# Shaping a nanobody against a bacterial toxin

The target, a bacterial toxin: MDIPVGNFSFSPSEHFVKELERVKKRDPEGYKRVLKTIERLLASPGEADGKLTGPHRGLLKKYVGRSEYRIVYNWCRTCRKANEKLKDRCLSCDAIPDDSVVFLDIFHKSDAAKLGY

The starting nanobody: DVQLVESGGGLVQAGGSLRVSCAASGRTLSIAVQGWFRQAPGKEREFVAAIVKVSDKTYYADSVKGRFTISRDSAKNTVYLQMNSLKPEDTAVYYCAASSIYNRRRVRLPSLYKYWGQGTQVTVSS

Backbone model:
């Protein structure tokens, strides 16, 4: 019996919400592409474009459109407690459902080095 | 850590209109979805409408589609429910609700919502 690949839960951090509102104001067309990417990740969170390294080790990244933005996220089903707790970016982990996709950051590609990505 | 306060309830004649409001305070950046539920005496709390914060996508119960409109004002951290063509069966306590988690399959379920207001009475008379 196939369980449909369902919509996973959207669990944004406060930082992600703040940065997403900034994108909406400054780049409304890019914002629409970000929303589409969020929906794709909520349907298929395992389809990351890569894993982060260094101080953000263990987190997933997804490119938006032609790579103008990057989304940093975690998929709770596959997440090991050590990675999320070691990163301290996924607060209240025990209260978040297993089917959640935790959205942690979004930024323009040109800001990656400045933000330590 | 999120507080919700409803206002705008009252008595209205059938066919009339009423707008209820839900003001949010506290850690409002943590809100991903807000909704309205209602509960008539002797009945289970039922879904009315919801709005997803980042996209403004809306959901409605079939019983209110075309008559009710949910909207929000981000500057005021306030969500509205405009209720038109009111019927006696719309009589209920209306509850504002919020969640830090959005899931399109669960948006109609009270169990998704972590924060609740105390409710506002809407009474529709003949």
């Amino acid at each position: 019996m196939d369980i449909p690949v369902g919509n996973f839960s959207f669990s944004p951090s406060e930082h992600f919400v703040k940065e997403l509102e900034r994108v909406k104001k400054r780049d409304p067309e890019g914002y629409k592409r970000v929303l589409k990417t969020i929906e794709r990740l909520l349907a298929s969170p395992g389809e990351a474009d890569g894993k982060l390294t260094g101080p953000h080790r263990g987190l997933l990244k997804k490119y938006v459109g032609r790579s103008e933005y990057r989304i940093v996220y975690n998929w709770c089903r596959t997440c090991r407690k050590a990675n999320e707790k070691l990163k301290d970016r996924c607060l209240s982990c025990d209260a978040i459902p297993d089917d959640s996709v935790v959205f942690l950051d979004i930024f323009h590609k040109s800001d990656a080095a400045k933000l330590g990505y | 850590d999120v507080q919700l306060v409803e206002s705008g309830g009252g008595l209205v004649q059938a066919g009339g209109s009423l707008r209820v409001s839900c003001a949010a305070s506290g850690r409002t950046l943590s809100i991903a979805v807000q909704g309205w539920f209602r509960q008539a005496p002797g009945k289970e709390r039922e879904f009315v409408a919801a709005i997803v914060k980042v996209s403004d996508k809306t959901y409605y119960a079939d019983s209110v589609k075309g008559r009710f409109t949910i909207s929000r004002d981000s500057a005021k951290n306030t969500v509205y429910l405009q209720m038109n063509s009111l019927k006696p069966e719309d009589t209920a306590v209306y509850y504002c609700a919020a969640s830090s988690i959005y899931n399109r399959r669960r948006v109609r379920l009270p169990s998704l919502y972590k924060y609740w207001g105390q409710g506002t009475q809407v009474t529709v008379s003949s």

The site combines a target strand (Ser9 to Pro12), helical residues including Glu14, Val17, Leu20, Glu21, Tyr31 and Leu35, and loops bearing Asn7, Pro97 and Asp99. Numbering is sequential along each chain, not by an antibody scheme. All structures and outcomes here come from computation, and none from experiment.

Each variant is compared with the template, the best design so far. Replaced residues belong to the binder's CDR loops, and the partners they touch belong to the target.

## 1. Position 32

Ala32 in CDR1 packs on target Pro12. What does arginine in its place do? The variant is a far poorer predicted binder, with no reliable pose. A long, charged side chain probably cannot fit here.

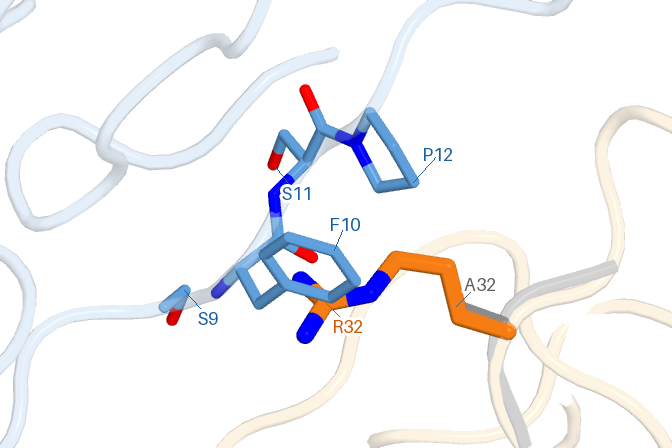
Arginine (orange) in place of Ala32 (gray), overlaid on the template's pose near target Ser9 to Pro12 (blue). Each close-up shows one of several predicted models, with close polar atoms joined by dashes; the discussion ignores those that don't recur across predictions.

## 2. Position 32

How about valine in place of Ala32, against the same proline? This is a better predicted binder and becomes the template. Valine still touches Pro12, and its extra methyl groups plausibly fill the space more snugly.

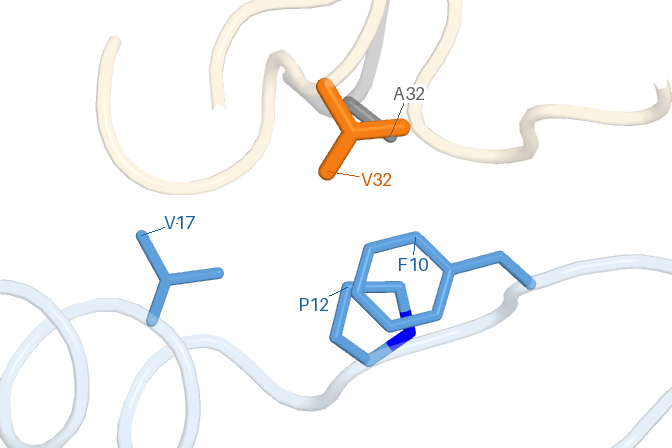
Valine in place of Ala32, with target Phe10, Pro12 and Val17.

## 3. Positions 30 and 100

Ser30 in CDR1 rests on target Glu14, while Ser100 in CDR3 grazes Phe10, Ser11 and Pro12. What follows from alanine in place of Ser30 and glycine in place of Ser100? The pair makes a better predicted binder, and both carry forward. Their own contacts are unchanged, but binder Val32 now reaches Phe10. Smaller side chains may let the loops settle closer.

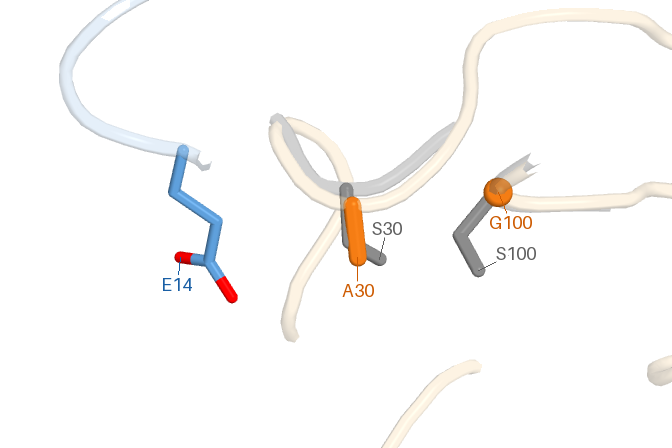
Alanine in place of Ser30 and glycine in place of Ser100, with target Glu14.

## 4. Positions 53, 54 and 105

In CDR2, Lys53 forms a salt bridge with target Glu21, and Val54 packs on Phe10, Leu20 and Leu35, with a backbone hydrogen bond to Tyr31. Arg105 in CDR3 brushes Asn7. What if arginine stands in place of Lys53, isoleucine of Val54 and leucine of Arg105?

A better predicted binder results, and it becomes the template. Arg53 keeps the bridge and adds packing on Val17, while Ile54 and Leu105 keep their predecessors' partners. Fuller nonpolar contact may explain the gain, though no single replacement can be credited.

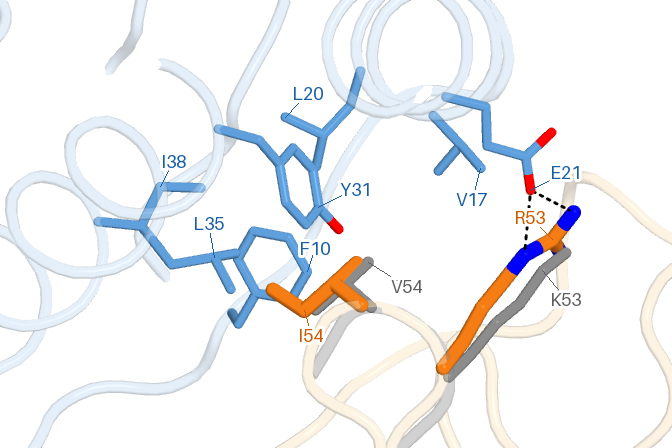
Arginine in place of Lys53 and isoleucine in place of Val54, with target residues including Phe10, Val17, Leu20 and Glu21.

## 5. Position 53

Arg53 touches target Val17 and Glu21. How does proline in its place fare? It yields a far poorer predicted binder. Proline holds no lasting contact, and binder Ala30 leaves Glu14. The missing charge and a constrained backbone could both contribute.

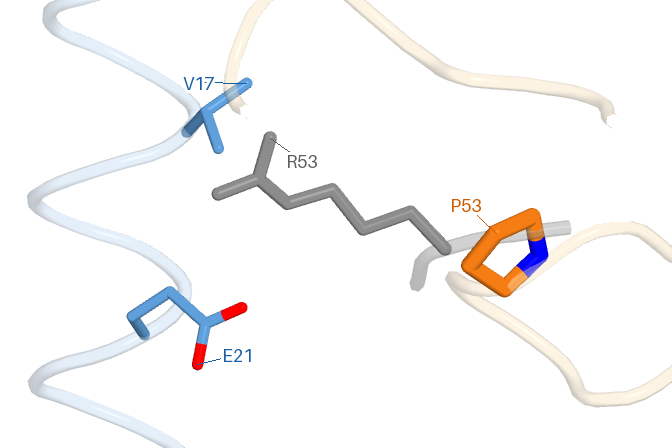
Proline in place of Arg53, with target Val17 and Glu21.

## 6. Positions 53, 100 and 104

Arg53 bridges to target Glu21, Gly100 skims the strand, and Arg104 in CDR3 grazes Asn7. What comes of phenylalanine in place of Arg53, serine of Gly100 and proline of Arg104? The variant is a poorer predicted binder. Phe53 and Pro104 find no stable partner, and binder Ala30 loses Glu14, although Ile54 gains target Ile38. The lost salt bridge is one likely cost.

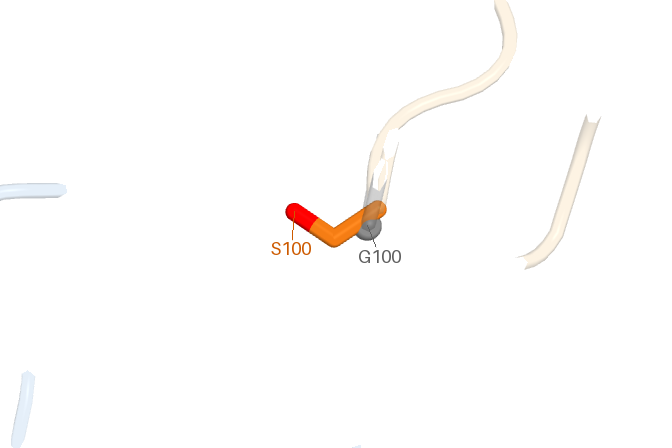
Serine in place of Gly100, with no target residue near enough to draw.

## 7. Positions 54 and 106

Ile54 sits against target Phe10, Leu20 and Leu35, and Arg106 in CDR3 pairs with Asp99. What happens with glutamate in place of Ile54 and leucine in place of Arg106? This is a much poorer predicted binder, lacking a dependable pose. Putting charge in a nonpolar patch and removing a salt bridge could each be responsible.

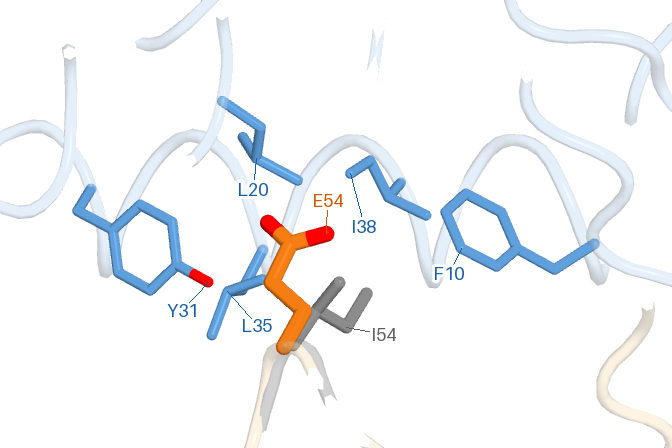
Glutamate in place of Ile54, overlaid on the template's pose among target Phe10, Leu20, Tyr31, Leu35 and Ile38.

## 8. Position 29

Leu29 in CDR1 lies on target Glu14 and Val17. What does histidine in its place change? Predicted binding is about the same, so the template stays. Histidine keeps both contacts, adds Lys18 and hydrogen-bonds to Glu21. The cost of shielding a polar ring from water may offset these additions.

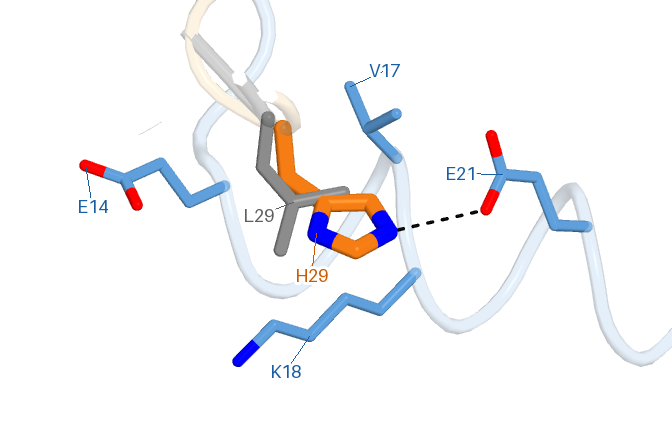
Histidine in place of Leu29, with target Glu14, Val17, Lys18 and Glu21.

## 9. Positions 32 and 104

Val32 packs on target Phe10 and Pro12, and Arg104 hardly meets Asn7. How does isoleucine in place of Val32 do alongside tyrosine in place of Arg104? Together they give a far poorer predicted binder. Ile32 keeps both partners and Tyr104 packs on Asn7, while binder Arg53 loses Val17. Crowding is possible, but the contacts do little to explain so large a drop.

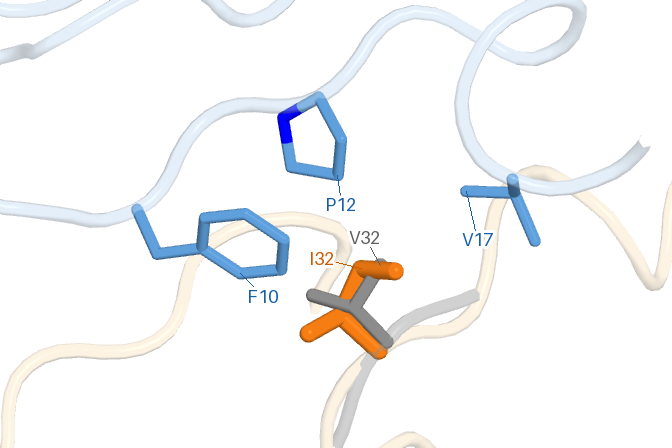
Isoleucine in place of Val32, with target Phe10, Pro12 and Val17.

## 10. Positions 32, 54 and 104

Val32 and Ile54 share target Phe10, while Arg104 brushes Asn7. What about tryptophan in place of Val32, valine of Ile54 and threonine of Arg104? The result is a far poorer predicted binder with no trustworthy pose. Tryptophan's bulk is the main suspect, since earlier templates accommodate Val54.

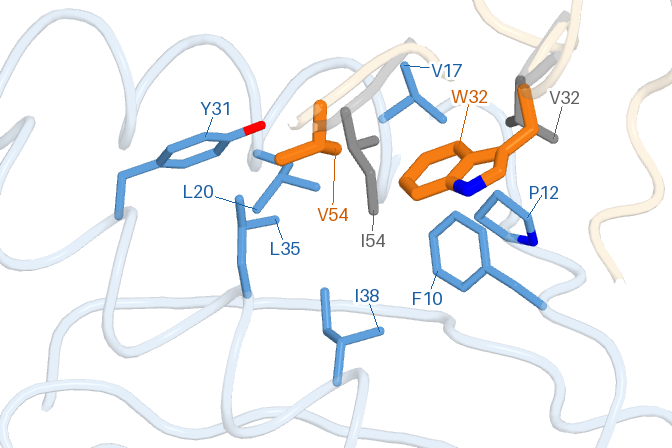
Tryptophan in place of Val32 and valine in place of Ile54, overlaid on the template's pose near target Phe10, Pro12 and Leu20.

## 11. Positions 27 and 55

Arg27 in CDR1 forms a salt bridge with target Glu14, and Ser55 in CDR2 grazes Leu35. What do tyrosine in place of Arg27 and glycine in place of Ser55 bring? They make a much poorer predicted binder. Tyr27 packs on and hydrogen-bonds to Glu14, and Gly55 takes over Ile54's backbone bond to Tyr31. Binder Ala30 loses Glu14 and Val32 loses Phe10, suggesting a looser fit on top of the missing charge pair.

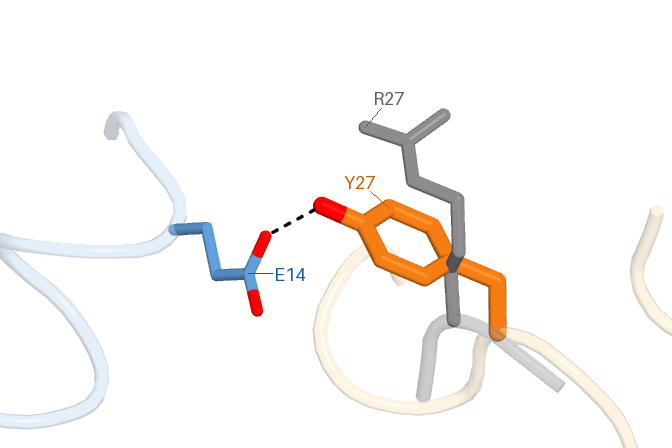
Tyrosine in place of Arg27, with target Glu14.

## 12. Positions 29 and 54

Leu29 touches target Glu14 and Val17, and Ile54 touches Phe10, Leu20 and Leu35. How do isoleucine in place of Leu29 and valine in place of Ile54 compare? This variant is a poorer predicted binder. Ile29 adds Lys18, but Val54 misses Leu35 and binder Ala30 loses Glu14. Even similar side chains can apparently unsettle the packing.

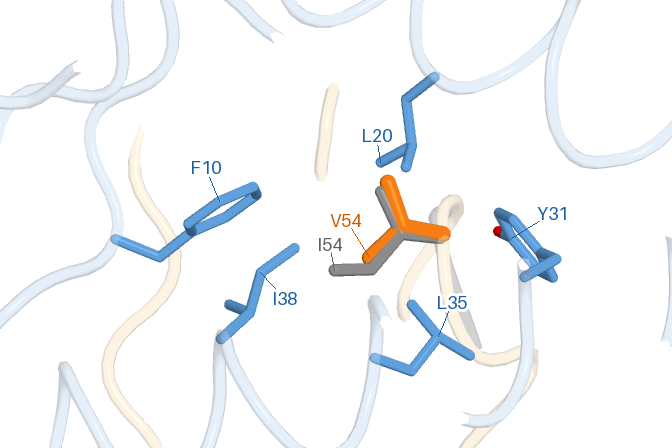
Valine in place of Ile54, with target Phe10, Leu20, Tyr31, Leu35 and Ile38.

## 13. Positions 53 and 54

Arg53 meets target Val17 and Glu21, next to Ile54 in the nonpolar patch. What if lysine stands in place of Arg53 and proline in place of Ile54? A far poorer predicted binder emerges. Lysine keeps only the salt bridge. Proline retains Phe10 and the Tyr31 bond but loses both leucines, probably leaving the patch underfilled.

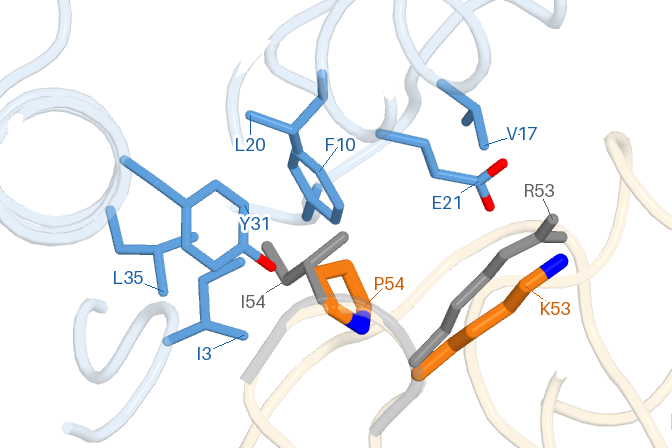
Lysine in place of Arg53 and proline in place of Ile54, with target residues including Phe10, Leu20, Glu21 and Leu35.

## 14. Positions 100 and 104

Gly100 and Arg104 only skim the target's strand and Asn7, respectively. What is the effect of isoleucine in place of Gly100 and histidine in place of Arg104? The variant is a far poorer predicted binder. Ile100 additionally grazes Ala95 and Ile96, and His104 packs on Val5 and Gly6, hydrogen-bonding to the latter's backbone. Binder Ile101 gains Ser11, but Ala30 loses Glu14. Bulk at position 100 may strain the fit, though the contacts leave this unclear.

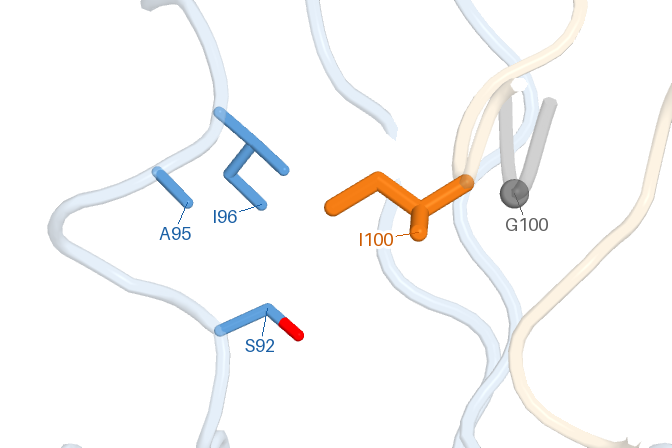
Isoleucine in place of Gly100, with target Ser92, Ala95 and Ile96.

## 15. Positions 53, 54 and 105

Arg53 pairs with target Glu21, Ile54 occupies the nonpolar patch, and Leu105 brushes Asn7. Where do lysine in place of Arg53, tyrosine of Ile54 and arginine of Leu105 lead? They produce a much poorer predicted binder. Lys53 scarcely reaches Glu21, and Tyr54 keeps only Leu20 and the Tyr31 bond. Arg105 hydrogen-bonds to Val5's backbone, but binder Leu29 and Ala30 both lose Glu14. Tyrosine may be too large for the patch.

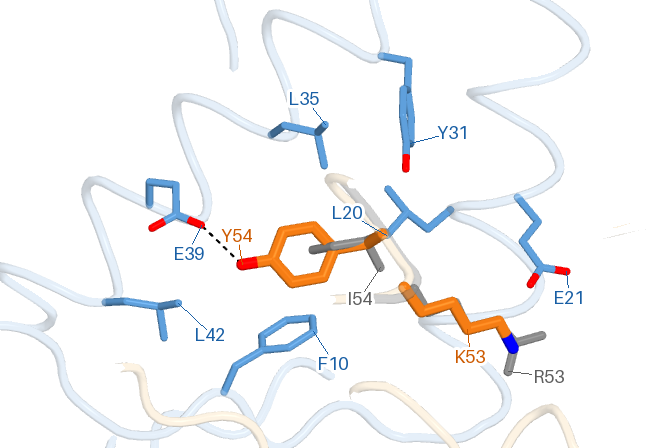
Lysine in place of Arg53 and tyrosine in place of Ile54, with target residues including Phe10, Leu20, Glu21 and Tyr31.

## 16. Positions 27, 105 and 106

Arg27 and Arg106 bridge to target Glu14 and Asp99, and Leu105 grazes Asn7. What happens with histidine in place of Arg27, phenylalanine of Leu105 and leucine of Arg106? This is a far poorer predicted binder. Both bridges vanish, Phe105 only skims Gly6 and Asn7, and the pose shifts. Binder Ile101 leaves Pro97, while binder Lys57 pairs with target Asp2. The two arginines probably help hold the orientation.

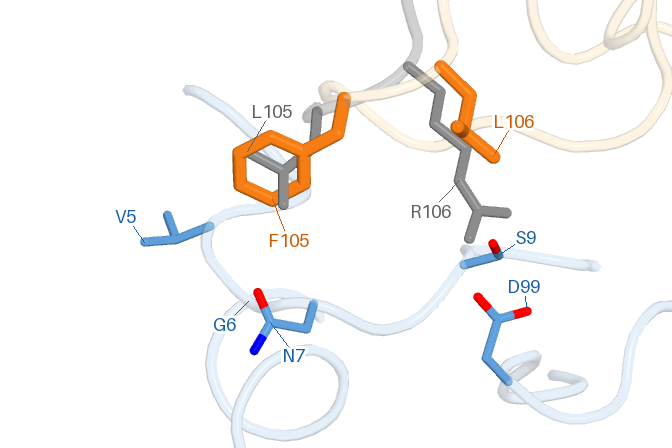
Phenylalanine in place of Leu105 and leucine in place of Arg106, with target Val5, Gly6, Asn7, Ser9 and Asp99.

## What the predictions favor

The best design is variant 4, carrying Ala30, Val32, Arg53, Ile54, Gly100 and Leu105. It is a far better predicted binder than the start, with a confidently modelled interface.

Its sequence: DVQLVESGGGLVQAGGSLRVSCAASGRTLAIVVQGWFRQAPGKEREFVAAIVRISDKTYYADSVKGRFTISRDSAKNTVYLQMNSLKPEDTAVYYCAASGIYNRLRVRLPSLYKYWGQGTQVTVSS

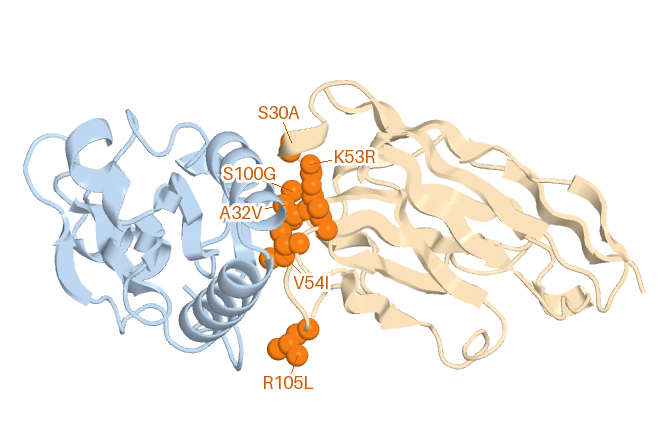
The whole final complex, with the target pale blue, the binder pale orange and the side chains that differ from the start as orange spheres.

The predictions favor closely fitted nonpolar side chains around target Phe10: valine at binder position 32, against Pro12, and isoleucine at 54, against Leu20 and Leu35. Around these, binder arginines at 27, 53 and 106 meet target Glu14, Glu21 and Asp99. Small residues at 30 and 100 are favored as a pair, and position 29 accepts leucine or histidine.

In CDR3, Tyr102 packs on target Phe10 and shares a backbone hydrogen bond with it, Asn103 hydrogen-bonds to Ser9, and Ile101 rests on Pro97. None of these is varied, nor is framework Arg72, which sits near the like charge of target Lys24.

The predictions disfavor residues larger than valine at 32, charged, aromatic or proline residues at 54, proline at 53, and loss of the salt bridges, although much of this evidence comes from combined replacements. Extra contacts alone do not make a better predicted binder.